# Walking the interface between a minibinder and EACC1

The starting design was a helical minibinder of 81 residues, modelled with its second and fourth helices against a mostly helical surface of the target, effector-associated constant component EACC1 from Streptomyces.

Target sequence: MRVDVRVTAEADELRSLHNWLRADTDIRRSSSLTLQEQPPEPGQMGSLVDVIQLVTDNGWSAASFVVALAAWKRTRPQDPRIEIRRGDTVIVLTQCSDDEIDRVVRALETPAADAAPEA

Starting binder sequence: SMSDEEFREVIREYREAMRARDASRVIALLARLLRAGFPPGEARSLTRLVEEHARDFKVAASMARTLVRLHYTLRERRAAQ

Backbone model:
Amino acid sequence: MRVDVRVTAEADELRSLHNWLRADTDIRRSSSLTLQEQPPEPGQMGSLVDVIQLVTDNGWSAASFVVALAAWKRTRPQDPRIEIRRGDTVIVLTQCSDDEIDRVVRALETPAADAAPEA
Amino acid sequence: SMSDEEFREVIREYREAMRARDASRVIALLARLLRAGFPPGEARSLTRLVEEHARDFKVAASMARTLVRLHYTLRERRAAQ
Repeated sequence: MRVDVRVTAEADELRSLHNWLRADTDIRRSSSLTLQEQPPEPGQMGSLVDVIQLVTDNGWSAASFVVALAAWKRTRPQDPRIEIRRGDTVIVLTQCSDDEIDRVVRALETPAADAAPEA
Repeated sequence: SMSDEEFREVIREYREAMRARDASRVIALLARLLRAGFPPGEARSLTRLVEEHARDFKVAASMARTLVRLHYTLRERRAAQ
């Protein structure tokens, strides 16, 4: 499964998140992380559109991933908004309340084009 | 940080949620610990408890490690201010 992560903040914030996720042993064991940069479009000011690409295996946990994002967000004074994209589904993590984290985890656990059955 | 008695109650509820495999309740209890903090020695006790159940609920072990890492990161940043 492939998940793309963006933050609505400065490029330094996405690099900070990438480093945070790379330091998480459980995420690294269950997924591959790549920081992806794009050149600016004509007429676009400033920073490139950056995304963290996460490719998961069968050991991956949505709950562990969302908690890692929420924990990182709590370390940032800017309180950046996190955008998670899986296929056509876009999920936003803003307040990191218990209810929001649970909803995001459920959305990521819902099968999409991934046909792997679960018990 | 929370009191010792409050922490013990959170750990009791955590064990019940783990036995029930109630992931939402485990997440909620871990989020409470993230906000309130816990004594440094209790971070190791929490990690050990979660690792004892890791075969049956490996996601809880991962979340507990994340909480411990966040706890010390925030303490280091407060000390640097």

All structures and binding outcomes here came from predicting and scoring complexes, and none was measured.

Helix 4 made most of the contacts. At one end, binder Ser62 hydrogen-bonded to target Asp26 and Ser64, and binder Arg65 formed a salt bridge with the same aspartate. In the middle, binder Met63, Thr66 and Leu70 covered a nonpolar stretch comprising target Ala63, Val67, Ala68 and Ala71. Farther along, binder Arg69 and Arg77 hydrogen-bonded to the target backbone at Trp20 and Thr75, respectively. From helix 2, binder Leu34 and Arg35 leaned against target Arg74.

Every swap was in the binder. Each mutant was built from and compared with the reference, the best design up to that point.

## Around target Arg74 and Thr75

Ala28Gly with Arg77Tyr was predicted to bind worse than the starting design. Binder Ala28 had only grazed target Asp98, while binder Arg77 had held the backbone of target Thr75. The mutant could not be placed reliably, so the cause was uncertain: glycine may have loosened helix 2, or tyrosine may have missed the backbone bond.

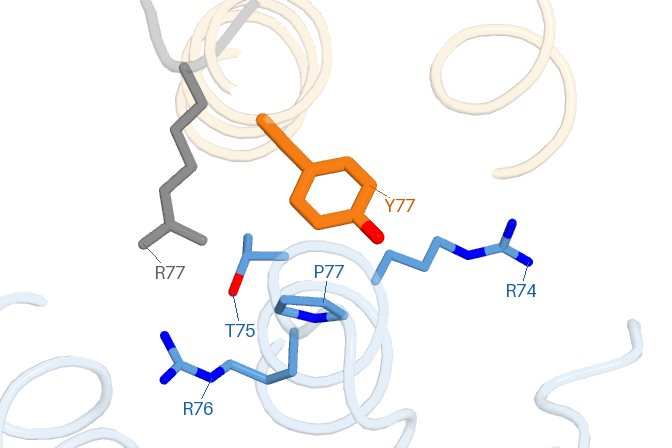
Arg77Tyr laid onto the reference pose near target Thr75 and Arg76, with the old side chain gray, the new one orange and target residues blue. Only one of the repeated predictions is pictured each time, with dashes for its possible hydrogen bonds; a bond that most other predictions lack is treated as absent in the text.

Leu34Asn, Arg69Met and Arg77Val together scored below the reference. Binder Leu34 had rested on target Ala71 and Arg74, and both binder arginines had donated hydrogen bonds that methionine and valine side chains cannot make. Any of these losses might have mattered, but no trustworthy pose emerged.

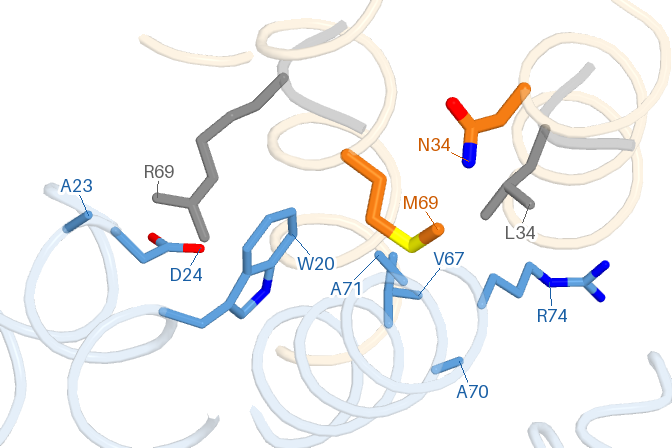
Arg69Met and Leu34Asn overlaid on the reference pose, with target Trp20, Ala71 and Arg74.

Arg35Asp left computed binding about level. Binder Arg35 had placed a positive charge beside target Arg74, whereas aspartate formed a salt bridge and a backbone hydrogen bond with it. Perhaps the cost of pulling the charges away from water offset their attraction. The swap was not kept.

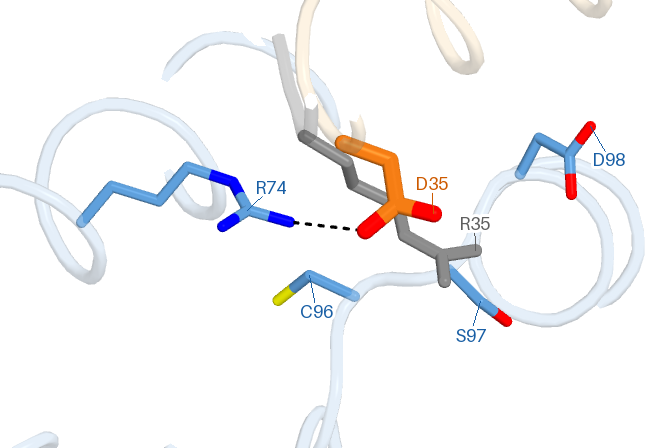
Arg35Asp near target Arg74 and Asp98, with the old binder laid onto the new pose.

With Ser24Phe, Leu34Lys and Val59Ile, computed binding went down. Binder Ser24 had lacked a regular partner, and binder Val59 had only brushed target Ser61, Ala63 and Ser64. The new lysine could have repelled target Arg74, although an uncertain pose and simultaneous swaps left that a guess.

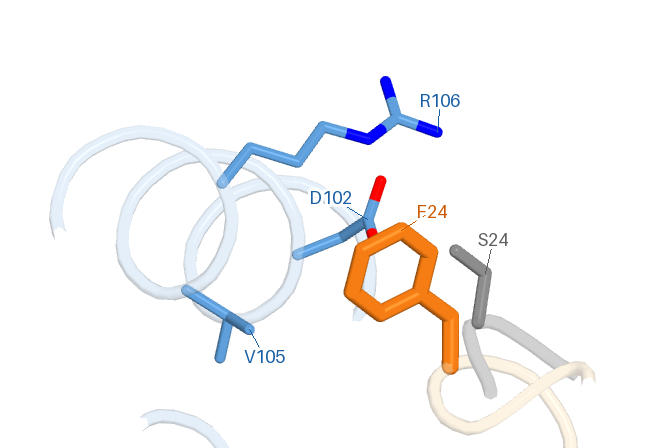
Ser24Phe superimposed on the reference pose, with target Asp102, Val105 and Arg106.

Leu74Glu alone was inferior by the score. Binder Leu74 had made only glancing contact with target Arg74 and Thr75, yet the mutant had no dependable placement. So light a contact did not explain the loss, and the leucine may instead have supported the binder's own fold.

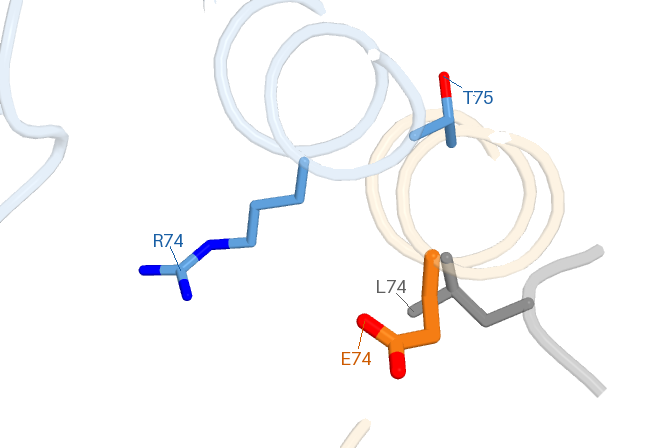
Leu74Glu laid onto the reference pose beside target Arg74 and Thr75.

## Helix 4 and the surface near target Asp24 and Asp26

Ser62His was predicted to bind better and replaced the starting design as the reference. Histidine kept serine's hydrogen bond to target Ser64, traded the one to target Asp26 for one to target Asp24, and lay against all three and target Ile27. Its larger, polar ring probably filled this site more completely while still satisfying its hydrogen-bonding groups. Nearby, binder Met63 gained contact with target Ser64, binder Thr66 lost its bond to target Asp24, and binder Arg69 left target Ala23.

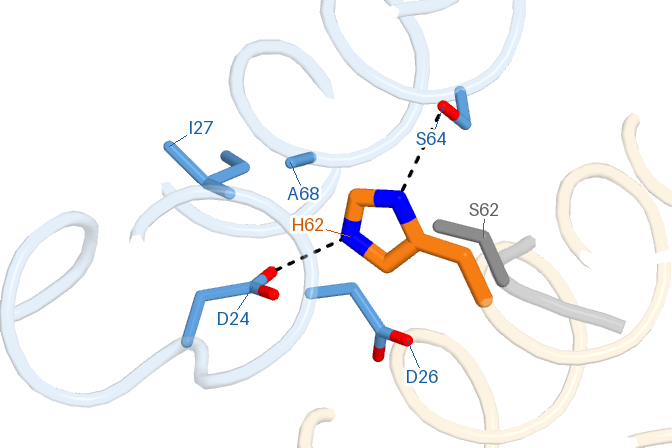
Ser62His among target Asp24, Asp26, Ile27 and Ser64.

Arg35Asn, Arg69Tyr and Leu74Trp brought a large predicted loss. In the new reference, binder Arg35 had paired with target Asp98, and binder Arg69 had still held the backbone of target Trp20. Removing those arginines while adding bulky rings may have spoiled the fit, though the mutant's position remained unresolved.

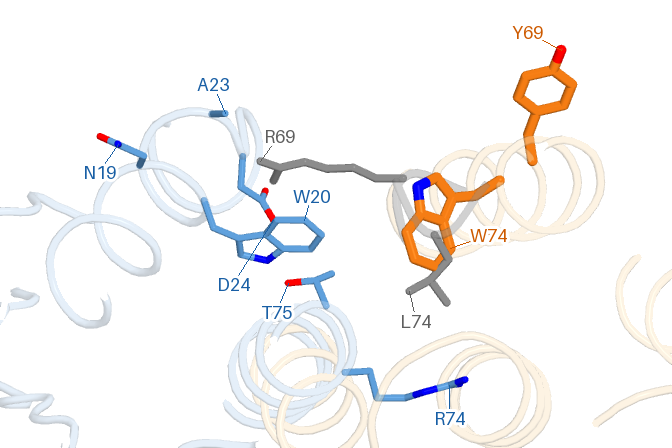
Arg69Tyr and Leu74Trp overlaid on the reference pose, with target Trp20, Asp24, Arg74 and Thr75.

Glu13Arg scored below the reference. Neither side chain at this helix 1 position consistently reached the target, and binder Thr73 gained packing against target Trp20. The contacts did not account for the result.

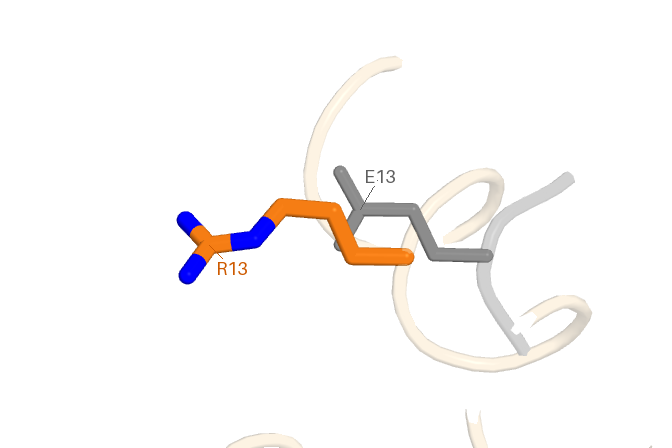
Glu13Arg, with no target residue close enough to be drawn.

Arg35Lys, Arg65Asn and Leu70Val made a mutant far inferior by the score. Lysine preserved a positive charge, but asparagine could not reproduce the salt bridge from binder Arg65 to target Asp26. Valine, shorter than leucine and less suited to helices, may also have covered target Ala71 and Arg74 poorly. There was no reliable pose to check either idea against.

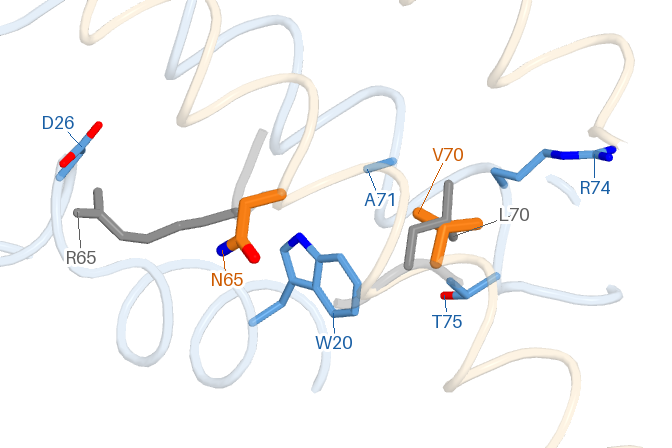
Leu70Val and Arg65Asn, with target Asp26, Ala71 and Arg74.

Computed binding went down sharply with Leu34Val, Val59Ile and Met63Arg. The original residues had touched target Ala71, Ser61 and Val67, respectively. The new arrangement was unclear, but putting a charged arginine against that nonpolar target valine was one plausible cost.

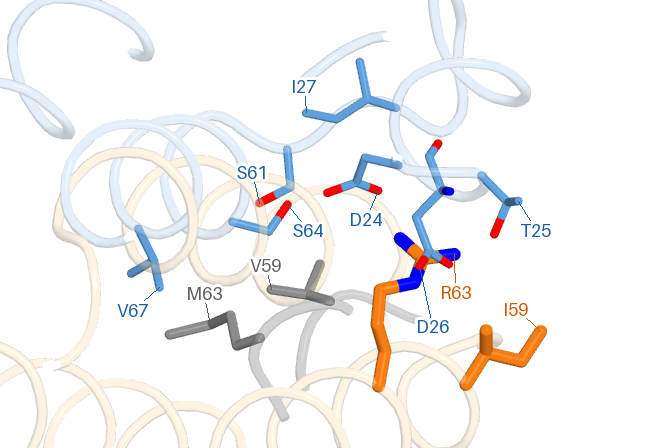
Met63Arg and Val59Ile superimposed on the reference pose, with target Ser61, Ser64 and Val67.

The mutant carrying Met63Asp, Arg69Ile and Leu70Glu was predicted to bind far worse. Acids replaced the side chains covering target Val67 and Ala71, and isoleucine could not donate arginine's bond to target Trp20. Burying charge is costly, which may partly explain why no convincing complex emerged.

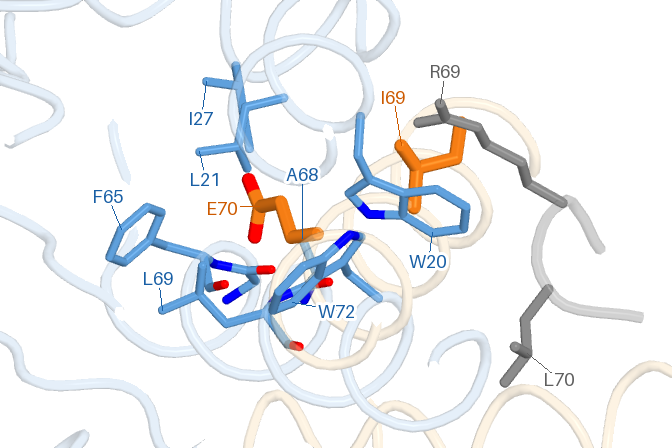
Arg69Ile and Leu70Glu laid onto the reference pose, with target Trp20, Ser64, Ala68 and Trp72.

## Behind the binding face and near target Ser61

Ala64Phe gave a predicted loss against the reference, still the Ser62His design. Neither residue at this helix 4 position held a lasting target contact. Elsewhere, binder Ser24 and Arg35 gained hydrogen bonds to target Arg106 and Arg74, respectively, and binder Ala31 met target Ile101. These additions left the loss unexplained.

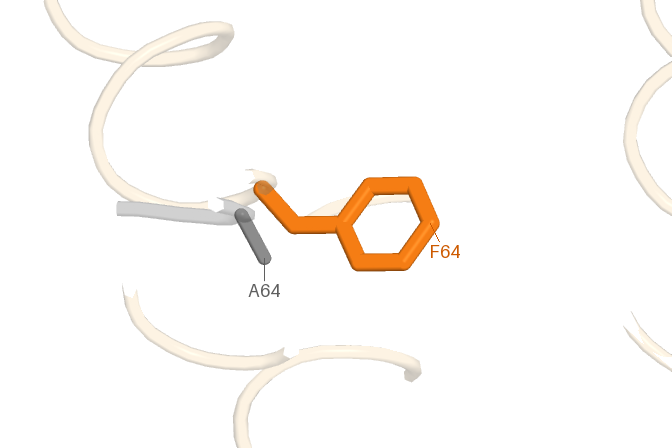
Ala64Phe, with no target residue near enough to show.

Glu13Arg, Ser24Gly and Ala64Phe together scored above the reference, and all three were carried forward. None of these positions engaged the target steadily before or after, but binder Ala31 gained packing on target Ile101, as did binder Met63 on target Ala63. The effect was presumably indirect. Glu13Arg and Ala64Phe had each scored poorly alone, suggesting a role for either the glycine or the combination.

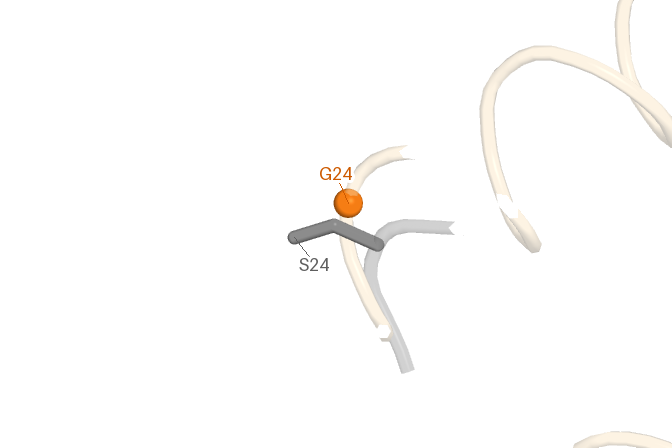
Ser24Gly, with no target residue within drawing distance.

Ile11Val with Val59Ser produced a large predicted gain and became the reference. Binder position 11 stayed out of the interface, while the new serine hydrogen-bonded to target Ser61, a polar partner that valine had merely rested against. The binder also shifted. Its Gly37 gained a backbone hydrogen bond to target Arg74, and its Phe38 settled on target Ala70 and Ala71. Meanwhile, binder Ile27, Ala31 and Leu34 left target Ala63, Ile101 and Val67, respectively. The new seating may have driven the gain, but neither swap could be credited alone.

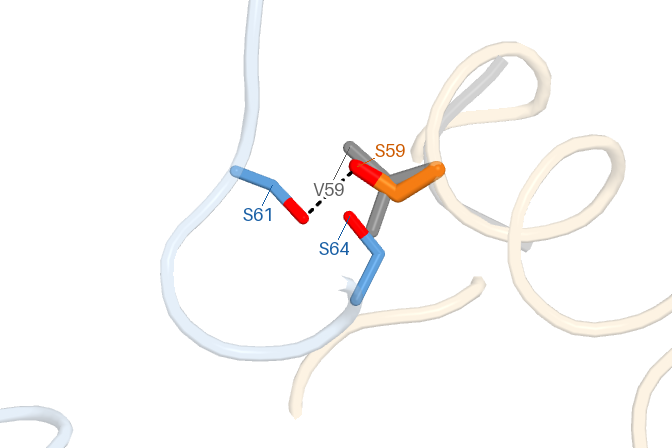
Val59Ser beside target Ser61 and Ser64.

## Over target Ala71 and the ends of helix 4

Gly37Asp, Lys58Leu and Leu70Trp scored far below this reference. The first two swaps erased hydrogen bonds to target Arg74 and Gly59, respectively. Tryptophan kept leucine's partners, reached target Trp20 and Thr75, and bonded to the backbone of target Ala71. However, binder Ser59 lost its bond to target Ser61, and binder His62 left target Ile27. These losses apparently outweighed both the ring's added contacts and the relief of a like-charge encounter between binder Glu52 and target Asp102.

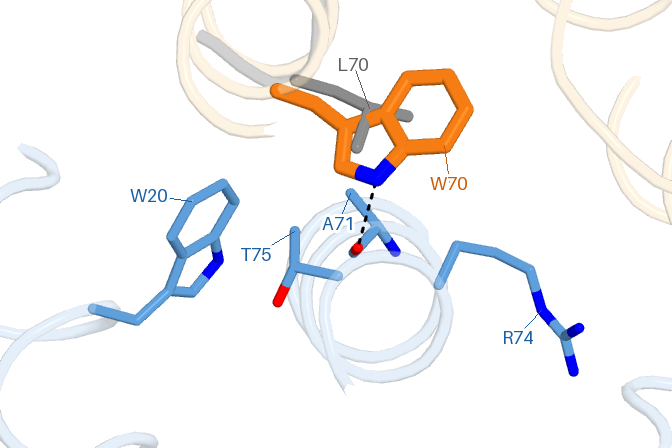
Leu70Trp among target Trp20, Ala71, Arg74 and Thr75.

Leu46Asn, Leu70Met and Leu74Phe sent computed binding down steeply. Binder Leu46, in helix 3, had nestled against target Ala70 and Ile101, an unlikely home for polar asparagine. The other swaps reshaped side chains near target Arg74 and could also have contributed. The mutant's placement was too uncertain to tell.

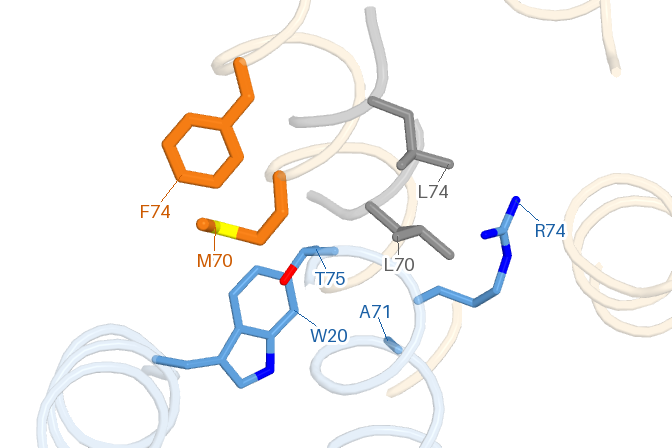
Leu70Met and Leu74Phe overlaid on the reference pose, with target Trp20, Ala71, Arg74 and Thr75.

Ser59Val with Arg77Gln scored about the same as the reference and was not adopted. Glutamine preserved arginine's hydrogen bond to the backbone of target Thr75, though not its packing. Valine gave up the bond to target Ser61, while binder Glu42 and Thr73 gained contact with target Cys96 and Trp20, respectively. The serine's bond therefore seemed dispensable, or at least replaceable by gains elsewhere.

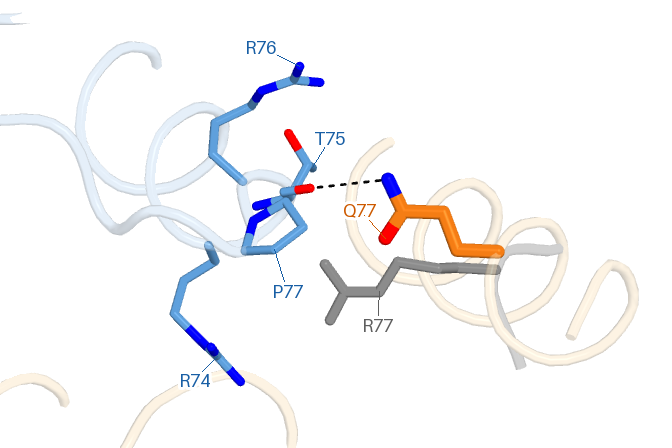
Arg77Gln beside target Arg74, Thr75, Arg76 and Pro77.

## The interface as a whole

The best design carried Ile11Val, Glu13Arg, Ser24Gly, Val59Ser, Ser62His and Ala64Phe. It was predicted to bind far better than the starting design, with a confidently modelled interface.

Final binder sequence: SMSDEEFREVVRRYREAMRARDAGRVIALLARLLRAGFPPGEARSLTRLVEEHARDFKSAAHMFRTLVRLHYTLRERRAAQ

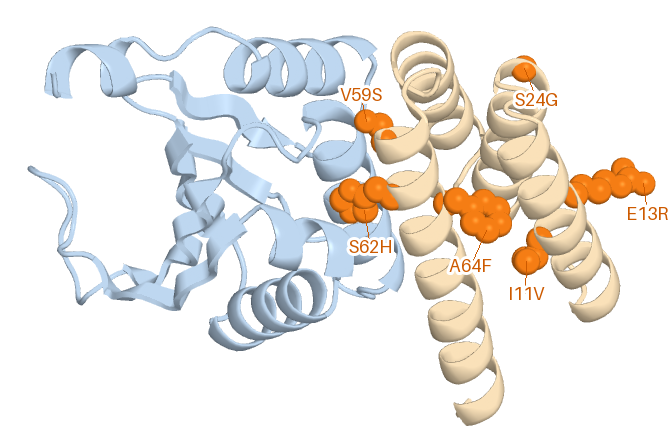
The whole final complex, with the target pale blue, the binder pale orange and side chains that differ from the start as orange spheres.

The predictions favored a helix 4 with a nonpolar middle and polar ends. Binder Met63, Thr66, Leu67 and Leu70 covered the stretch around target Val67 and Ala71. Binder His62, the only single swap to give a predicted gain, supplied a hydrogen-bonding ring between target Asp24 and Ser64, and binder Arg65 offered a positive charge to target Asp26. Hydrogen-bond donors at binder positions 58, 69 and 77 reached the target backbone, with glutamine apparently tolerated at 77. Alongside, binder Phe38, Leu46 and Leu49 provided nonpolar cover around target Ala70 and Ile101, binder Gly37 bonded to target Arg74, and binder Arg48 paired with target Asp98.

The predictions disfavored mutants with charge at binder positions 63, 70 or 74, a polar residue at 46, or any tested replacement of binder Arg69 or Leu70. Apart from Leu74Glu, those warnings came from combined swaps and remained tentative for any one position. Extra contacts did not reliably raise the score, and the favored designs kept the nonpolar center intact while fitting polar side chains to its rim.